Engineer: The target is a CENP-V/GFA domain-containing protein from Gammaproteobacteria: MPMKMHYKGACSCNHWQLEIKVDKPLSKFNPRVCDCDYCLSHPSRIISDPNMRIELVGAEVFISQTGDQLANFYYCNQCHDLLVVGCHLNGQLRGAVNSDLLHCSDQLDEPIQIQPKLLSSSEKLERWGSLWGVLHGVS

The starting minibinder is: GRRMEERVEIGDDGVKITIRLTLPDGRNRTLKLELRISRRRLLDPGAIAQQMAFPRRFVRGFLSAHGVRDVSHAFQRLDELERELREIARRLQ

A model of the two together, with the target as the first chain:
Amino acid sequence: MPMKMHYKGACSCNHWQLEIKVDKPLSKFNPRVCDCDYCLSHPSRIISDPNMRIELVGAEVFISQTGDQLANFYYCNQCHDLLVVGCHLNGQLRGAVNSDLLHCSDQLDEPIQIQPKLLSSSEKLERWGSLWGVLHGVS
Amino acid sequence: GRRMEERVEIGDDGVKITIRLTLPDGRNRTLKLELRISRRRLLDPGAIAQQMAFPRRFVRGFLSAHGVRDVSHAFQRLDELERELREIARRLQ
Repeated sequence: MPMKMHYKGACSCNHWQLEIKVDKPLSKFNPRVCDCDYCLSHPSRIISDPNMRIELVGAEVFISQTGDQLANFYYCNQCHDLLVVGCHLNGQLRGAVNSDLLHCSDQLDEPIQIQPKLLSSSEKLERWGSLWGVLHGVS
Repeated sequence: GRRMEERVEIGDDGVKITIRLTLPDGRNRTLKLELRISRRRLLDPGAIAQQMAFPRRFVRGFLSAHGVRDVSHAFQRLDELERELREIARRLQ
């Protein structure tokens, strides 16, 4: 029987509460960091897993989309922390978590530098469908 | 077509603001922002200015990243939006 591990976090002002359920300990996740213009202006270490369940509780959110308009970036509208990144796939909101919000974020494995090079829209959607978890608490 | 669109939707529990900014050649050069402000936050002193700082920051960054030097029209539209939010807040009291 799979054991679910349960990790909690919050944005800096505690307005948004975060909970993730995963099949492996945080030490088995390598946060992804990229040097694109967006990530350099919004530093974050993103984790995901297809079996991850992400629950957010809060009310005031700021959402941005740029480029190909496929992914939504969700921020706390009070402290401006990035909460999650999400995309609607097959009627379901899939997402990845800003792991800096997790109370136990120091348990994470070493970050991996990524370069989201010239992936097409379909390649991005396929990648996210295979890597991202299920996101609740935002739309 | 329009280069900047703002939409304010008033609901039971506050407002939803959508901002869409498209640069002339259109392709992969669109910024879309959505801001949700609760009724309680709308009535909080100073909160509207705080809430508008985020869209202003993103619009400035987007225009700068695409080499757009004349930002005055976009900022005038954001100023008008802020005034509209203040009027909405006065009517909710």

Analyst: All structures and outcomes here come from computational prediction, not measurement.

Engineer: Should the first round, Q50N+R57T, be considered a downgrade from the starting design?

Analyst: No, a predicted upgrade, and it becomes the parent. In the binder's second helix, Gln50 grazes target Gln78, while Asn50 also brushes Asn77. Thr57 gives up arginine's faint touch on target His80, and binder Arg41 loses its salt bridge to target Glu60. These contacts don't explain the gain.

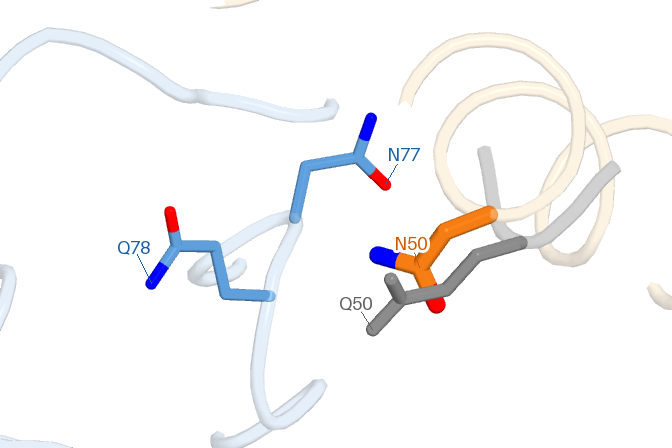
Q50N near target Asn77 and Gln78, with the old side chain gray, the new one orange and target residues blue. Each close-up shows one of several predicted models, with close polar atoms joined by dashes; a bond that most other predictions lack is treated as absent in the text.

Engineer: Does binding get worse or better with T30L+E34V+P55W?

Analyst: Much worse, the model predicts, with no reliable pose. In the parent's third strand, Thr30 makes backbone hydrogen bonds to target Thr66 and Gln69, and Glu34 pairs with target Ile63. Binder Pro55 rests against target Phe62, where tryptophan may be too bulky.

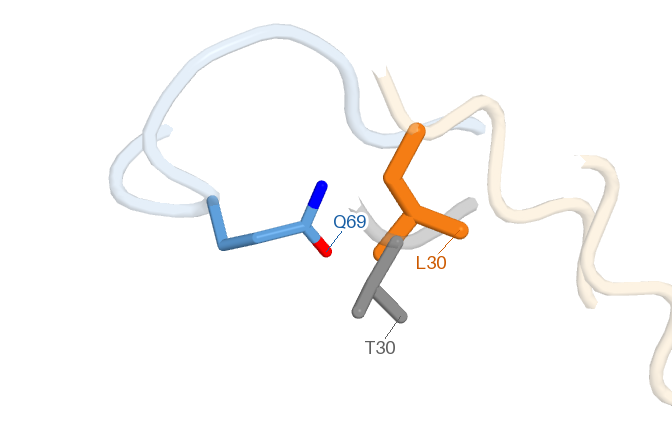
T30L beside target Gln69.

Engineer: Is E34I+L35P an upgrade?

Analyst: No, a large predicted downgrade, without a trustworthy pose. Binder Leu35 packs on target Phe62, next to Glu34's backbone pairing. Proline lacks an amide hydrogen and restricts the backbone, so it plausibly distorts this strand.

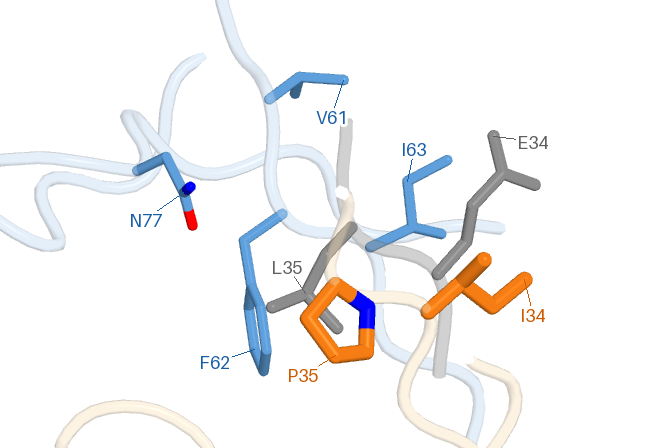
E34I+L35P with target Val61, Phe62, Ile63 and Asn77.

Engineer: Is L35Y+F58W+F62S a stronger binder?

Analyst: Yes, far stronger in the prediction, and it is the new parent. Tyr35 keeps leucine's packing on target Phe62. In the second helix, Phe58 lay against target Phe62, Ser64 and Tyr75; Trp58 instead packs on Leu40 and hydrogen-bonds to Ser64, which phenylalanine's ring cannot do. The binder's own Phe62 grazed target Thr66, and its replacement serine grazes Leu40.

The pose shifts: binder Arg36 unpairs from target Val61, Leu31 meets target Thr66, and Arg41 bonds to target Asn77. No single mutation can take the credit.

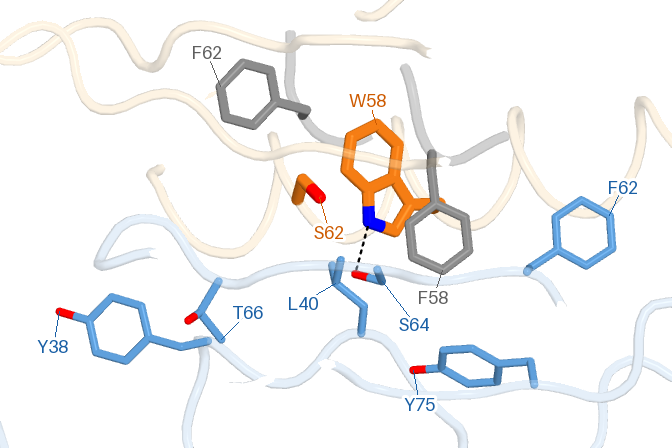
F58W+F62S among target Tyr38, Leu40, Phe62, Ser64, Thr66 and Tyr75.

Engineer: Should K32R+S62W count as a downgrade?

Analyst: Yes, a steep predicted one. Arg32 retains the strand's backbone bond to target Gln65 but not lysine's packing there. Trp62 only skims target Tyr38, Cys39 and Thr66. Binder Trp58 gains packing, but Arg41 and Asn50 lose hydrogen bonds to target Asn77 and Gln78, perhaps because the added bulk nudges the binder.

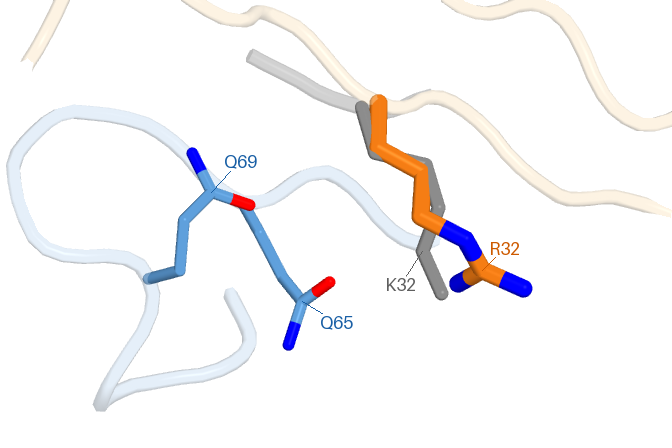
K32R beside target Gln65 and Gln69.

Engineer: Is binding worse or better with E34F+Q51Y+F54V?

Analyst: Most likely far worse, and the modelled pose is uncertain. Besides altering the paired strand at Glu34, this removes Gln51, which hydrogen-bonds to target Asn77, and Phe54, which nestles against target Phe62, Tyr75 and His80. Valine probably cannot fill that aromatic patch.

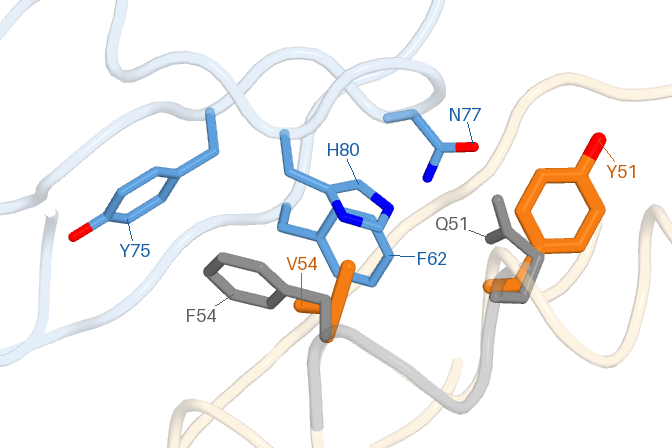
F54V+Q51Y overlaid on the parent's pose, with target Phe62, Tyr75, Asn77 and His80.

Engineer: Is L33K+F54W+P55L an upgrade?

Analyst: No, a heavy predicted downgrade, with no dependable pose. Lysine puts a charge where binder Leu33 packs on target Phe62 and Ser64. Tryptophan may overfill Phe54's spot, and leucine replaces a proline that only brushes target Phe62.

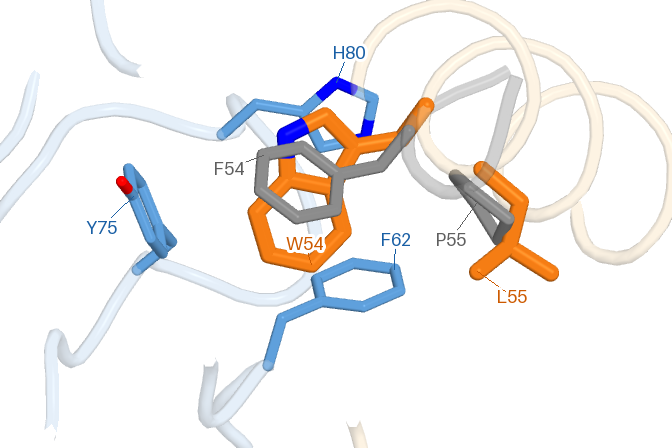
F54W+P55L overlaid on the parent's pose, with target Phe62, Tyr75 and His80.

Engineer: Does K32R+S64R bind more strongly?

Analyst: No, it is predicted to be much weaker. Arg32 again loses the packing on target Gln65. Binder Ser64 had no lasting contact, and arginine there merely grazes target Asp37. Binder Asn50 also loses its bond to target Gln78's backbone.

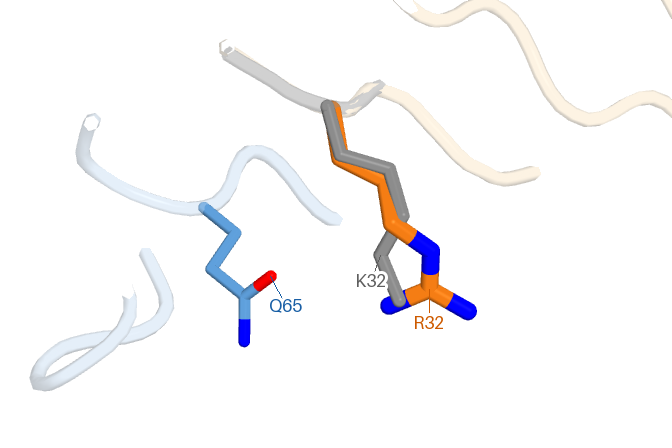
K32R next to target Gln65.

Engineer: Would you call R41M+F54Y+G61E a downgrade?

Analyst: Yes, a severe one in the model, which finds no convincing pose. Methionine cannot reproduce Arg41's hydrogen bond from the first helix to target Asn77. Tyr54 adds a hydroxyl at the aromatic patch, and Glu61 adds charge where glycine sat near target Leu40. Any could be responsible.

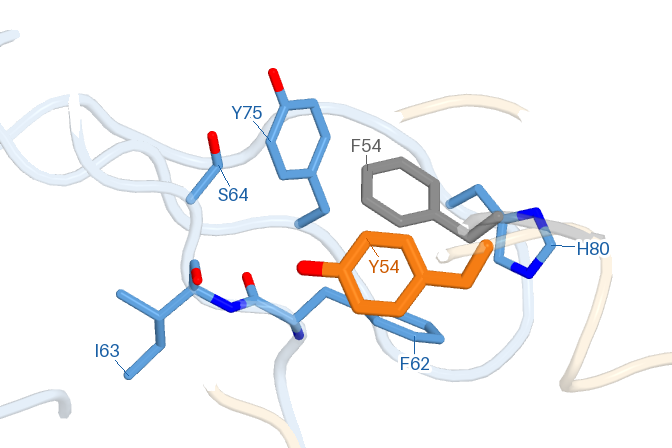
F54Y overlaid on the parent's pose, with target Phe62, Tyr75 and His80.

Engineer: Which way does binding go with T30A+Q51M+F54V?

Analyst: Far worse, most likely, with the pose unresolved. Binder Thr30 only skims target Thr66 and Gly67, so I suspect the other mutations: Met51 lacks the amide that bonds to target Asn77, and Val54 removes the ring from the aromatic patch.

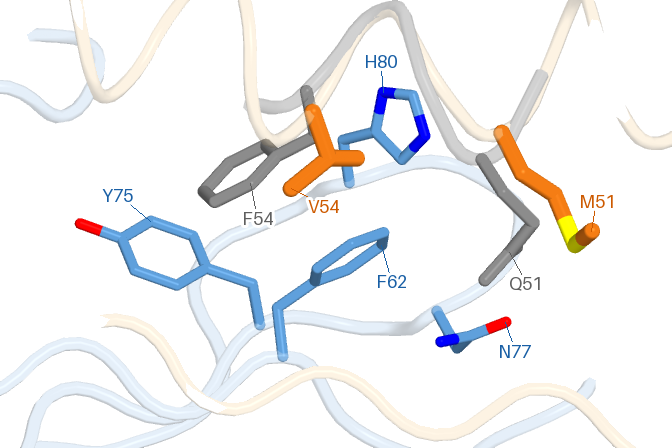
F54V+Q51M overlaid on the parent's pose, with target Phe62, Tyr75, Asn77 and His80.

Engineer: Is Y35L+W58T+G61M an upgrade?

Analyst: No, a large computed downgrade, lacking a credible pose. Leu35 removes the ring lying on target Phe62. Thr58 is probably too short to reach target Leu40 and Ser64 as tryptophan does, and Met61 may crowd Leu40.

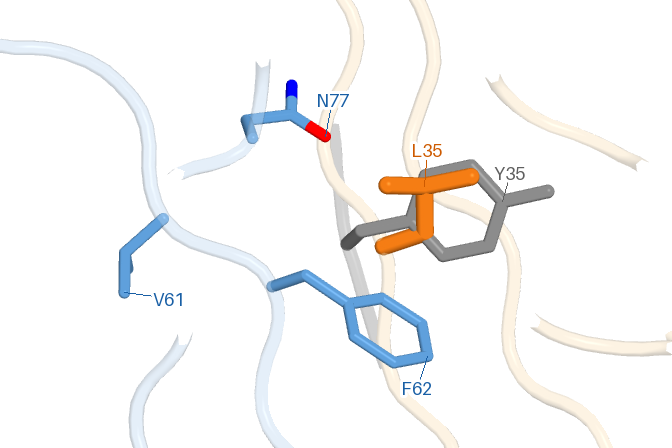
Y35L with target Val61, Phe62 and Asn77.

Engineer: Is Y35A+W58Q+A65S a stronger binder?

Analyst: No, it is expected to be far weaker, and no pose is reliable. The binder gives up the rings that meet target Phe62 and Leu40, probably losing buried surface. Serine also makes Ala65's small contact with target Asp37 more polar.

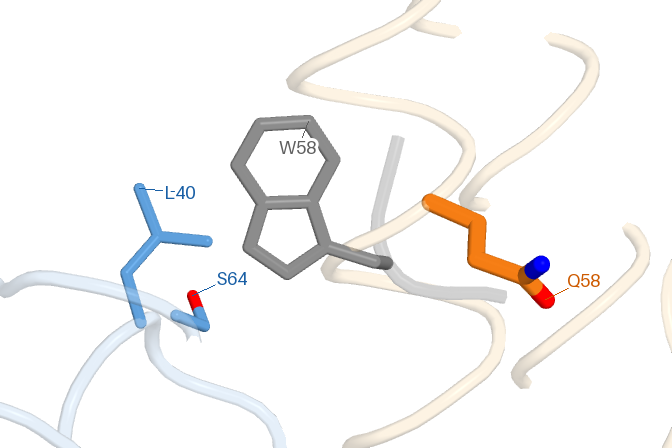
W58Q near target Leu40 and Ser64.

Engineer: Should E34S+H66F be considered a downgrade?

Analyst: No, essentially a lateral move in the prediction, so the parent stays. Ser34 preserves the backbone bond to target Ile63, which needs no particular side chain. Neither histidine nor phenylalanine at binder position 66 steadily touches the target. Binder Lys32 stops packing on target Gln65, so that loss alone may not explain the K32R results.

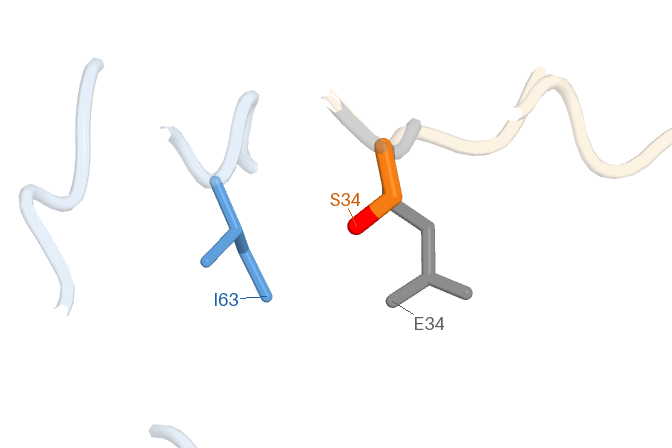
E34S beside target Ile63.

Engineer: Does L33I+A65R make binding worse or better?

Analyst: Much worse, by prediction. Ile33 stays on target Ser64 but trades Phe62 for Ile63. Arg65 packs on target Asp37 as alanine did, gaining no salt bridge. Binder Arg41 loses target Asn77, suggesting that the new shapes disturb the fit further away.

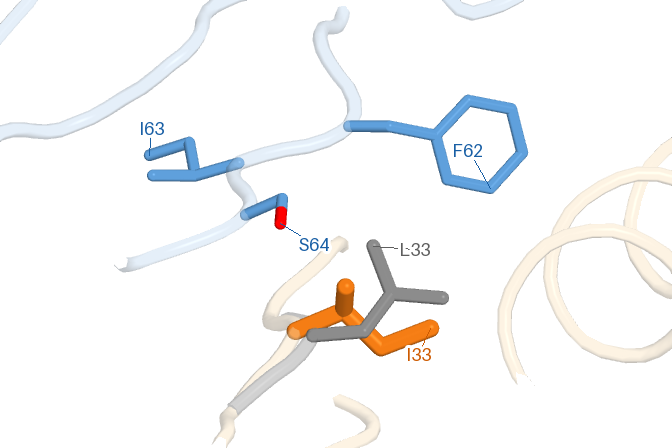
L33I with target Phe62, Ile63 and Ser64.

Engineer: Is K32N+Y35L an upgrade?

Analyst: No, a major predicted downgrade. Asn32 keeps only the backbone bond to target Gln65, while Leu35 still packs on target Phe62. Binder Arg41 and Gln51 both lose hydrogen bonds to target Asn77, and Leu33 leaves target Phe62. New packing by binder Gln51 and Trp58 apparently cannot compensate.

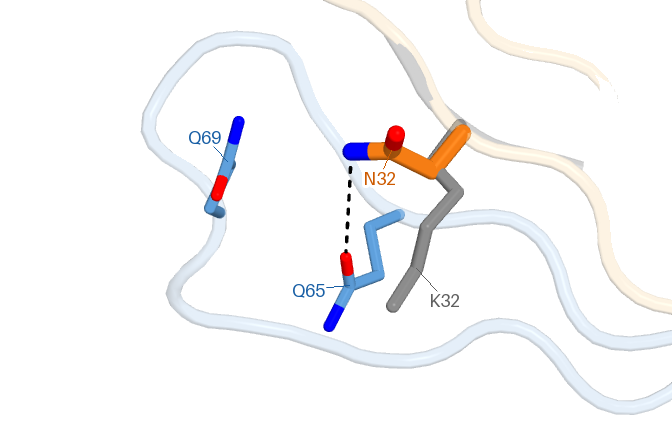
K32N near target Gln65 and Gln69.

Engineer: Is R36V+R41K a stronger binder?

Analyst: Yes, stronger in the model, and it becomes the parent. Arg36 only brushed target Glu60 and Asn77, and valine still brushes Asn77. Lys41 keeps the hydrogen bond to Asn77 and adds a salt bridge to Glu60. Binder Asn50 gains a bond to target His80, though Leu33 slips off target Phe62. The polar gains plausibly explain it, but neither mutation is isolated.

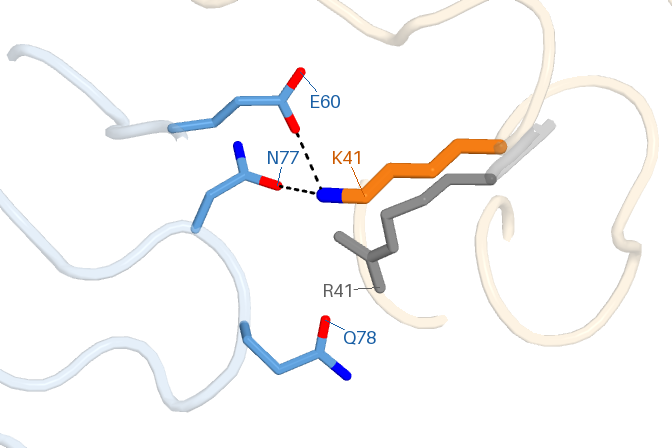
R41K with target Glu60, Asn77 and Gln78.

Engineer: Should K41R+W58Q count as a downgrade?

Analyst: Yes, a large predicted one. Arg41 holds the salt bridge to target Glu60 but loses Asn77. Gln58 hydrogen-bonds to target Ser64 as tryptophan did, yet the pose shifts, separating binder Asn50 from target His80 and Ala65 from target Asp37. Tryptophan's bulk may therefore matter beyond its hydrogen bond.

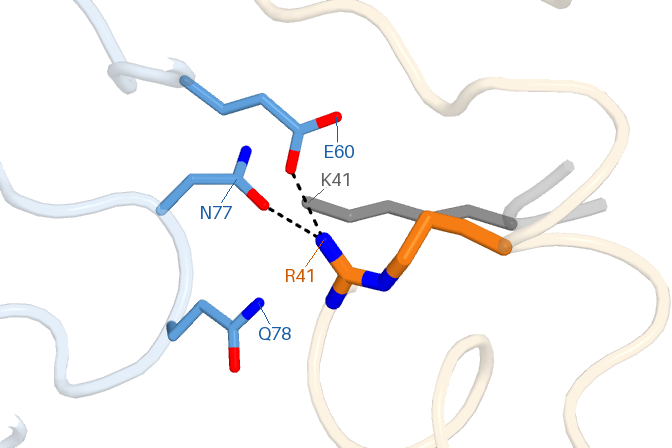
K41R with target Glu60, Asn77 and Gln78.

Engineer: Is binding worse or better with K32R+W58Q?

Analyst: Most likely far worse, with no settled pose. This replaces both the lysine lying on target Gln65 and the tryptophan bonded to target Ser64, and their effects can't be separated.

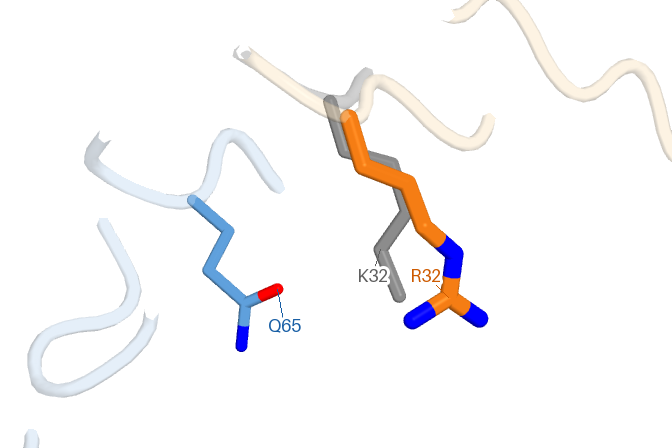
K32R overlaid on the parent's pose, beside target Gln65.

Engineer: Which design is best overall?

Analyst: The one carrying Q50N+R57T, L35Y+F58W+F62S and R36V+R41K. It is predicted to bind far better than the start, with a confidently modelled interface: GRRMEERVEIGDDGVKITIRLTLPDGRNRTLKLEYVISRRKLLDPGAIANQMAFPRTWVRGSLSAHGVRDVSHAFQRLDELERELREIARRLQ

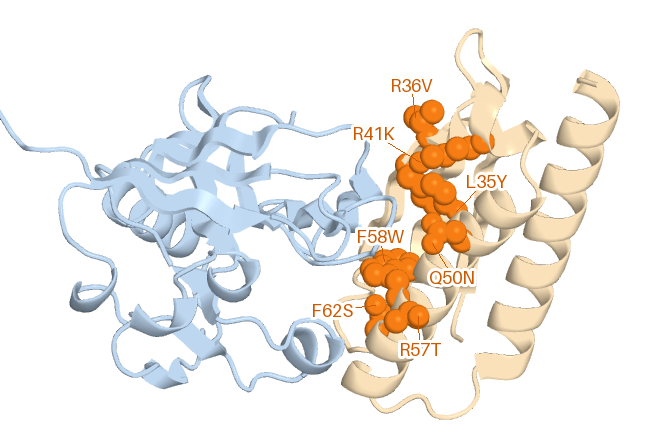
The final complex, with the target pale blue, the binder pale orange and side chains that differ from the start as orange spheres.

Engineer: What does this target want from a binder?

Analyst: The predictions favor a strand whose backbone at positions 32 and 34 pairs with target Gln65 and Ile63, with lysine at 32, leucines at 31 and 33 against target Thr66 and Ser64, and Tyr35 on target Phe62. Position 34 tolerates serine.

From the helices, they favor Phe54 against target Phe62, Tyr75 and His80, and a bulky hydrogen-bond donor, Trp58, at target Ser64. Positively charged Lys41 and the amides Asn50 and Gln51 suit target Glu60, Asn77, Gln78 and His80.

They disfavor proline in the pairing strand, replacing Lys32, Gln51 or Phe54, shrinking Tyr35 or Trp58, and large side chains at binder positions 61, 62, 64 and 65. Mutations always came in groups, so each preference is an inference.